# Changing a minibinder against a rhodanese domain-containing protein

The target is a rhodanese domain-containing protein from the 50 kb inversion clade.

Target sequence: MEGTEFHQDVVTVDVRAAKDLLGSAGYRYLDVRSVEEFNKSHVENAHNVPYMFITEAGRVKNPDFVAQVLAICKSEDHLVVACNSGGRSFRASVDLIDSGFKHIVNMGGGYSAWVDAGFAGNKPAEDLKTSCKFRP

Starting binder sequence: QSEEAFHGDLDDLYPLLRYLFRQRLRREGASPEEIKRELAEFKERFARIVAEFKAAFRRGEPVSDASLERRMLGE

The two are predicted to dock like this:
Amino acid sequence: MEGTEFHQDVVTVDVRAAKDLLGSAGYRYLDVRSVEEFNKSHVENAHNVPYMFITEAGRVKNPDFVAQVLAICKSEDHLVVACNSGGRSFRASVDLIDSGFKHIVNMGGGYSAWVDAGFAGNKPAEDLKTSCKFRP
Amino acid sequence: QSEEAFHGDLDDLYPLLRYLFRQRLRREGASPEEIKRELAEFKERFARIVAEFKAAFRRGEPVSDASLERRMLGE
Repeated sequence: MEGTEFHQDVVTVDVRAAKDLLGSAGYRYLDVRSVEEFNKSHVENAHNVPYMFITEAGRVKNPDFVAQVLAICKSEDHLVVACNSGGRSFRASVDLIDSGFKHIVNMGGGYSAWVDAGFAGNKPAEDLKTSCKFRP
Repeated sequence: QSEEAFHGDLDDLYPLLRYLFRQRLRREGASPEEIKRELAEFKERFARIVAEFKAAFRRGEPVSDASLERRMLGE
């Protein structure tokens, strides 16, 4: 039980590197935010599988997360994994790697940084209708 | 409502920031004992700074995830 140490490196890249991977290297965008967050705004062509749920008892991990990801892609697929800030997606990336996914990249800074860089407002988010979630 | 989401986003960053910090300490050649000490200090610093950010958010002051990352990992 090594517990707190991650044995595999989780590749974490910034939003610009992630955009390059999505555009030219055939990576798919896996959005691990809640369905509610996703429906407000998201990267074009992103797939949504929530990593966490908010319940009356608090925040709980989606117990079906890996199975739901496998329902829409294969373990050999190339995925950019993202949430709002990079925290949930880092945890999701660890779980996917541990389950045999080979080509996982975590997007640091998350969807918030993606929007701040102007990507959502200029090209990939033409269907974006809602404002950002919180004020800095 | 957005306060609860903001707090959750901050708390979720801890595993990522701890991982990145630990990896930096390893690259710099820190001993296992130094890493243990530094990670304990990092955890306490994270809790203190997050409490500061949550209070600032409640006061309506501008805060961001990028500011937290900068405070925790680098100058």

All structures and binding effects here are computed rather than measured, and they may be mistaken.

1. Judged against the starting design, which is the current lead, D12->Y confers diminished predicted binding. In the binder's first helix, D12 forms salt bridges with target R59, R88 and R91 and rests against G87 and R88. The tyrosine variant cannot be placed reliably on the target. A bulky, neutral ring is probably a poor substitute for a carboxylate among these arginines, and D12 stays.

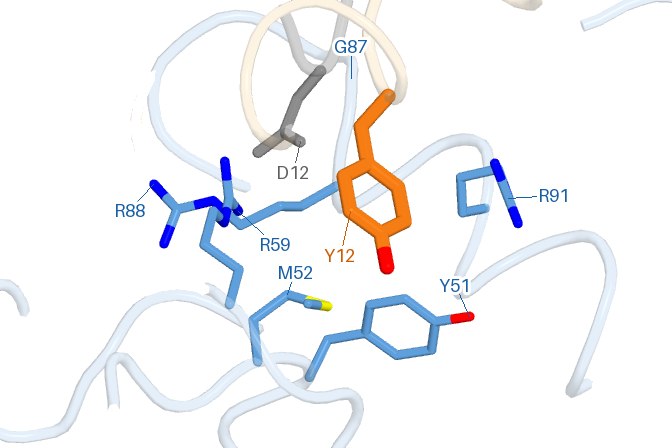
Binder D12->Y near target R59, R88 and R91, with the old side chain in gray, the new one in orange and target residues in blue. Each close-up shows one of several predicted models, with close polar atoms joined by dashes; some don't hold up in repeat predictions, and the text doesn't count them.

2. D9->E/R22->P likely makes the binder neither tighter nor looser than the current lead. Both positions lie in helix 1. Binder E9 keeps the salt bridge to target R88, remains near the like-charged E37, and adds hydrogen bonds and packing with S85. Proline removes binder R22's salt bridge to target E5, and in the shifted pose binder Y19 leaves target F6. Gains and losses may cancel, and neither change is kept.

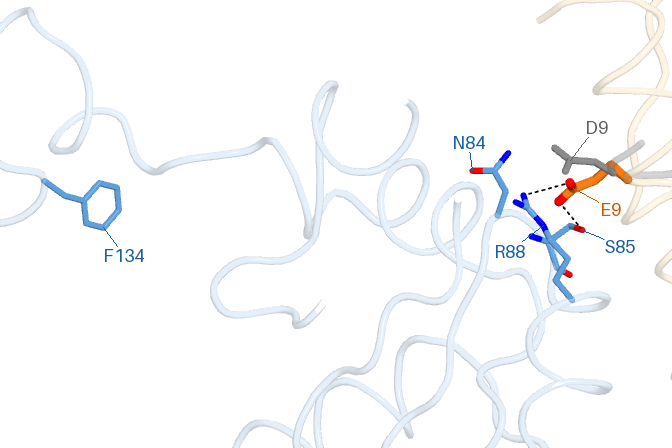
Binder D9->E beside target N84, S85 and R88.

3. Here F6->M/Y19->F is examined, and predicted binding is diminished. In helix 1, binder F6 only grazes target F134, whereas Y19 lies against target F6 and F90 and hydrogen-bonds to the backbone of V10. No dependable pose emerges for the variant. Loss of the tyrosine hydroxyl is a plausible cause, but this step cannot separate the two changes. Both are dropped.

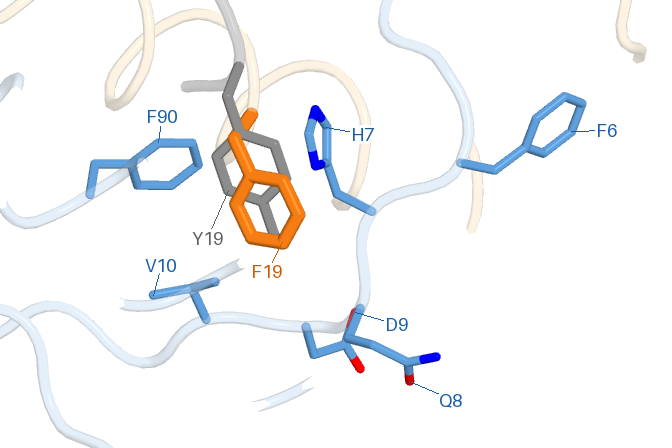
Binder Y19->F among target F6, V10 and F90.

4. The predicted binding verdict on P62->R/D65->F is a large improvement. Binder position 62, in a loop, makes no lasting target contact as either residue. In helix 3, F65 gives up the aspartate's hydrogen bond to target S85 but packs against both S85 and S112. The binder resettles, so that its D9 gains a backbone hydrogen bond with target S85 and its D12 stops packing against target R88. The ring may cover this uncharged patch better than a carboxylate, which is costly to bury, though the gain belongs to the pair. This variant becomes the current lead.

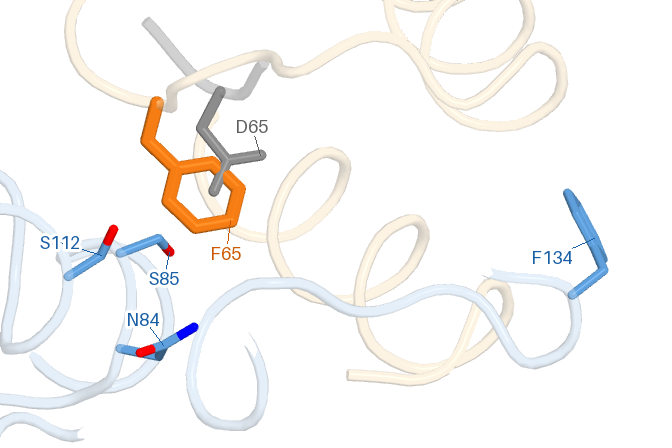
Binder D65->F beside target N84, S85, S112 and F134.

5. Against the target, the L16->W variant is predicted to perform far worse than the current lead. Binder L16, in helix 1, sits against target T12 and F90. Tryptophan retains both, hydrogen-bonds to T12 and reaches G86 and G108, but the pose moves and binder P15 comes off target F90. The indole seems too large to fit without disturbing its neighbors, so leucine stays.

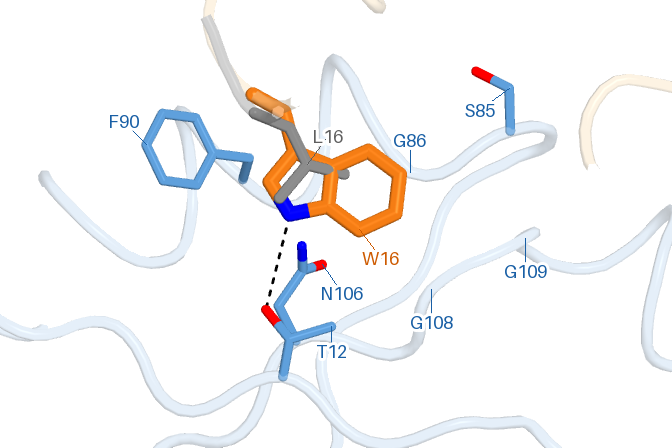
Binder L16->W among target T12, G86, F90 and G108.

6. Judged against the current lead, D12->T confers greatly diminished binding in the prediction. The lead's D12 pairs with target R59 and touches G87, while the threonine variant finds no convincing placement. Since a small neutral residue fails as well as a large one, the missing negative charge is the likely common cause. D12 is retained.

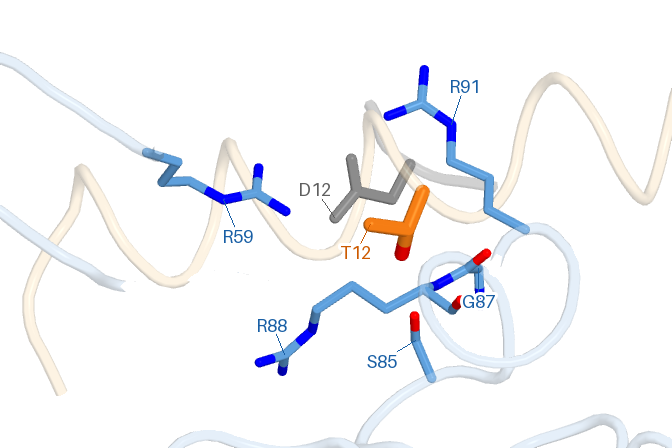
Binder D12->T, overlaid on the earlier design's pose, near target R59, G87, R88 and R91.

7. F57->L likely makes the design a much looser binder than the current lead. Neither residue at this helix 2 position keeps in contact with the target, yet the pose shifts and binder D9 loses its backbone hydrogen bond with target S85. Direct contacts do not explain the result; perhaps phenylalanine supports the arrangement of the binder's own helices. The change is discarded.

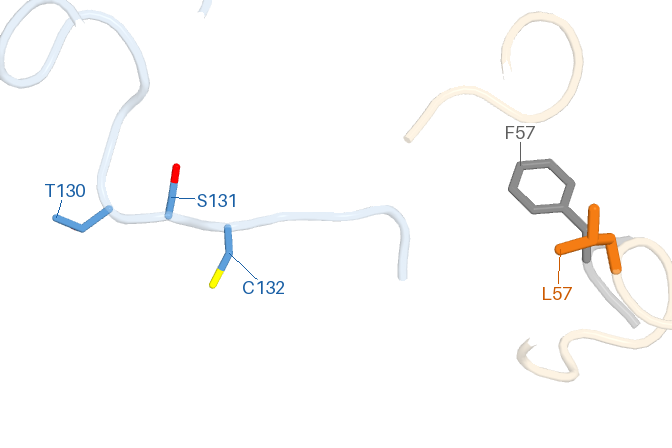
Binder F57->L with target T130, S131 and C132.

8. Here L16->Y/Y19->F is examined, and modelled binding is sharply diminished. Binder Y16 adds target G86 and G87 to the leucine's contacts, while F19 picks up target H7 but loses the hydrogen bond to V10. As the binder moves, its D9 loses the backbone bond with target S85, its P15 leaves target F90, and its F65 leaves target S112. Crowding at position 16 would agree with step 5, although the missing hydroxyl at 19 may contribute. Neither change is kept.

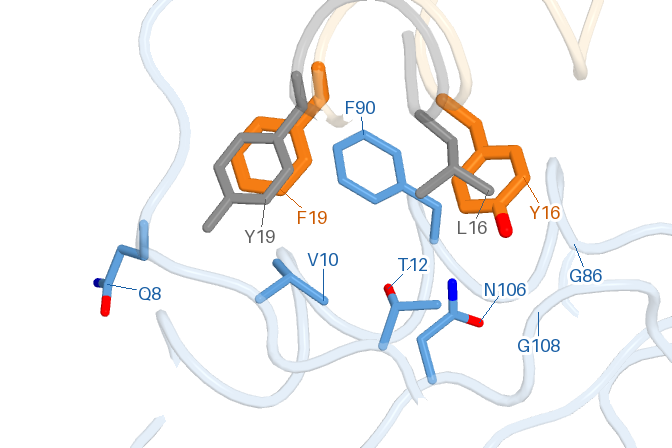
Binder L16->Y/Y19->F among target V10, T12, G86 and F90.

9. For G8->N, the computed verdict is improved binding. Glycine at this helix 1 position hardly reaches target R59, whereas asparagine lies against it, with some adjustment of the pose. A polar side chain plausibly suits the arginine that binder D12 already engages, and replacing a flexible glycine may also steady the helix. The change joins P62->R/D65->F in the current lead.

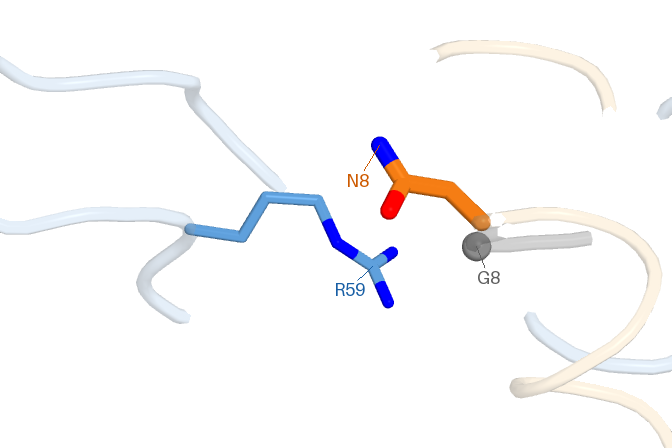
Binder G8->N beside target R59.

10. The L17->N/Y19->Q variant is expected to perform on par with the current lead. Binder position 17, in helix 1, has no persistent target partner before or after. Q19 preserves the hydrogen bond to the target's V10 backbone and the contact with F90, while packing against target D9 instead of V10. Binder L13 also gains target G87. Glutamine appears able to do the tyrosine's main work, but the lead is unchanged.

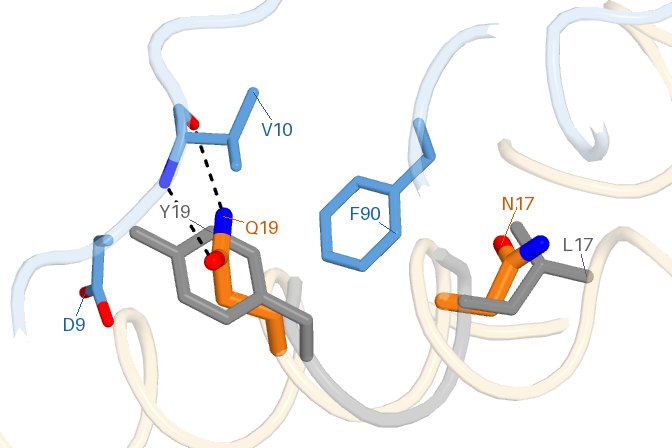
Binder L17->N/Y19->Q with target D9, V10 and F90.

11. Judged against the current lead, Y19->Q/S67->E confers no change in predicted binding. Binder Q19 again touches target D9 and F90 and bonds to the V10 backbone, suggesting that an amide can stand in for the hydroxyl. Binder position 67, in helix 3, stays out of the interface as either residue. The pair is not carried forward.

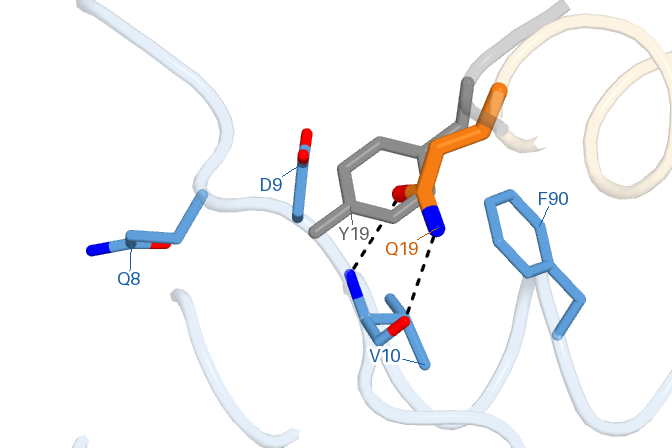
Binder Y19->Q near target Q8, D9, V10 and F90.

12. S67->E alone likely leaves the binder neither tighter nor looser. The added negative charge finds no regular partner on the target, just as the serine finds none. Read alongside step 11, this suggests that Y19->Q is itself roughly neutral, with no hidden loss offset by the glutamate. The lead keeps S67.

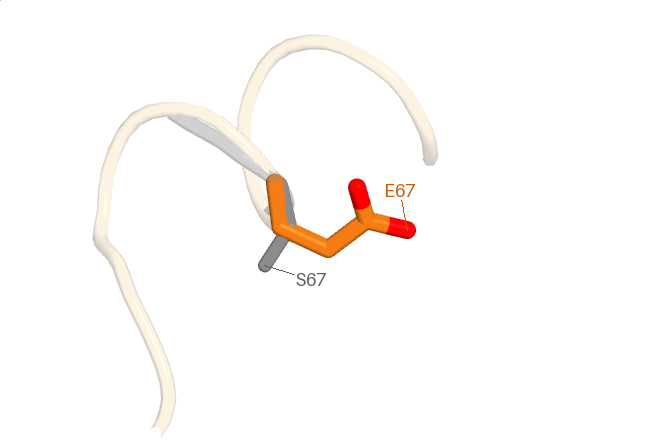
Binder S67->E, with no target residue near enough to be drawn.

13. Here D11->Y/Y19->Q is examined, and predicted binding is essentially unaffected. Binder position 11, in helix 1, holds no stable target contact as aspartate or tyrosine, and Q19 repeats its earlier interactions. Binder D12 gains a salt bridge to target R91, and binder L13 reaches target G87. These extra contacts bring no evident benefit, and the lead stands.

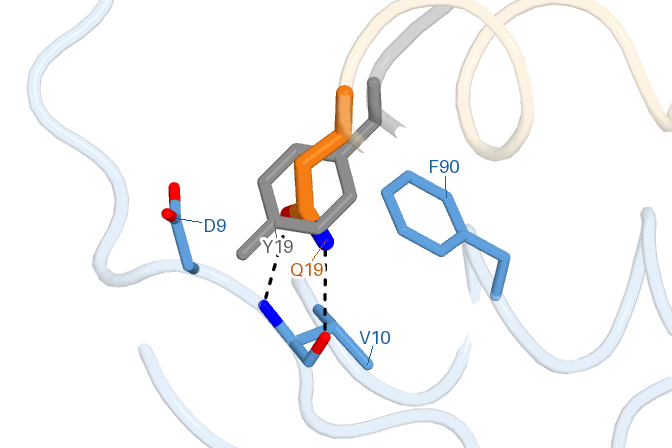
Binder Y19->Q beside target D9, V10 and F90.

14. The predicted verdict on L16->E is greatly worsened binding. The binder's leucine covers target T12 and F90, and with glutamate in its place no trustworthy complex is obtained. Burying a charge against this largely nonpolar surface is probably costly. Together with the aromatic replacements, this suggests a site that prefers a hydrophobic side chain of moderate size. L16 remains.

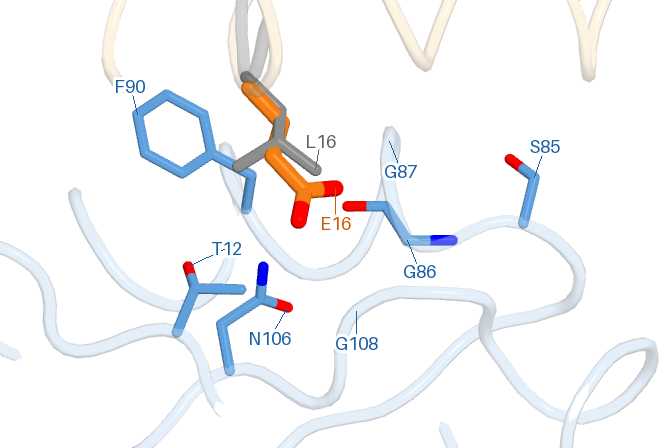
Binder L16->E, overlaid on the earlier design's pose, near target T12, G86 and F90.

15. Against the target, the H7->A variant is modelled as performing on par with the current lead. Neither side chain at this helix 1 position engages the target consistently. Elsewhere, binder P15 gains contact with target R91, while binder Y19 stops packing against target V10. The histidine seems dispensable, but removing it offers no advantage and the change is set aside.

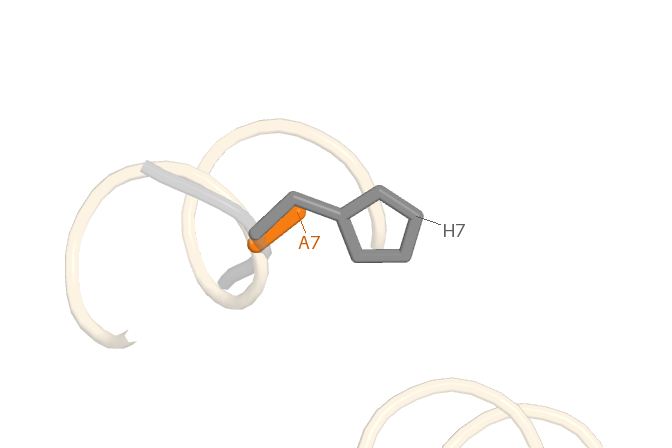
Binder H7->A, with no target residue within drawing distance.

16. Judged against the current lead, L13->M/A47->P confers diminished predicted binding. In helix 1, binder L13 lies over target S85 and G86, whereas methionine retains only S85. The pose shifts: binder D12 and P15 gain packing with target R88 and R91 respectively, but binder D9 loses its packing with target S85. Binder position 47 has no settled target contact, though proline could disrupt helix 2. Either change may be responsible, and both are dropped.

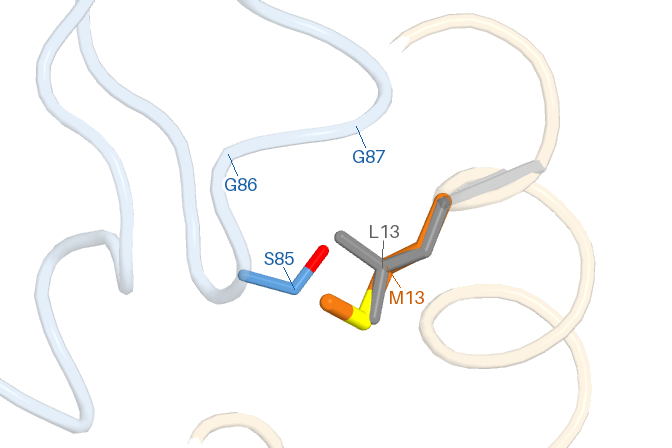
Binder L13->M beside target S85, G86 and G87.

17. Y19->Q/E28->A likely makes the binder neither tighter nor looser than the current lead. Binder Q19 once more bonds to the target's V10 backbone and rests against its D9 and F90. Binder position 28, late in helix 1, lies outside the interface as either residue, which may explain why losing its charge matters little. Neither change is adopted.

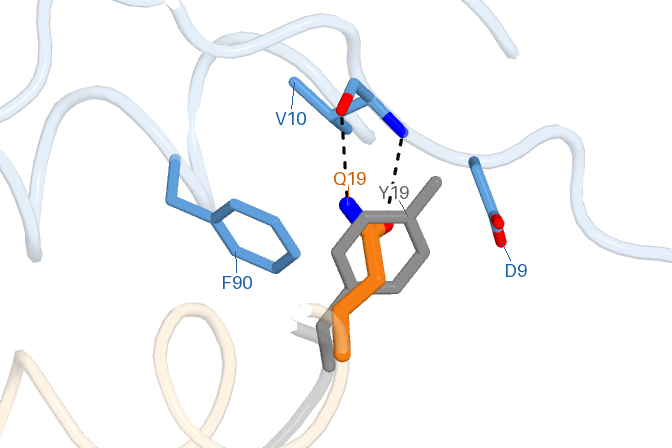
Binder Y19->Q with target D9, V10 and F90.

The best design overall is the lead from step 9, carrying G8->N/P62->R/D65->F. It is predicted to bind far better than the starting design, and its interface is modelled with confidence.

Final binder sequence: QSEEAFHNDLDDLYPLLRYLFRQRLRREGASPEEIKRELAEFKERFARIVAEFKAAFRRGERVSFASLERRMLGE

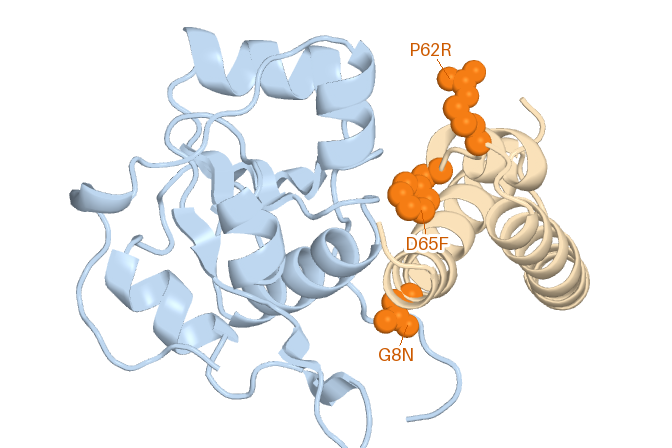
The whole final complex, with the target in pale blue, the binder in pale orange and the side chains changed by G8->N/P62->R/D65->F as orange spheres.

The predictions favor a binder whose first helix carries most of the interface, beginning with polar residues that face the target's arginines. Binder N8 rests against target R59, and D12 supplies a negative charge for the same arginine. An acidic residue at binder position 9 pairs with target R88, and the final design's D9 also hydrogen-bonds with target N84 and S85.

Farther along, the predictions favor compact nonpolar side chains: binder L13 over target S85 and G86, binder P15 on target F90, and binder L16 against target T12 and F90. Binder position 19 appears to need a side chain that touches target F90 while hydrogen-bonding to the V10 backbone, and tyrosine and glutamine serve about equally. From helix 3, an aromatic F65 over target S85 and S112 is favored, although it is tested only together with binder R62.

The predictions argue against neutral replacements for binder D12, bulky or acidic residues at 16, and leucine in place of F57, despite its lack of lasting target contact. Phenylalanine at 19, methionine at 13 and proline at 47 are suspect on weaker evidence, since each appears only in paired changes. The changes tried at binder positions 7, 11, 17, 28 and 67 seem tolerated but bring no predicted gain.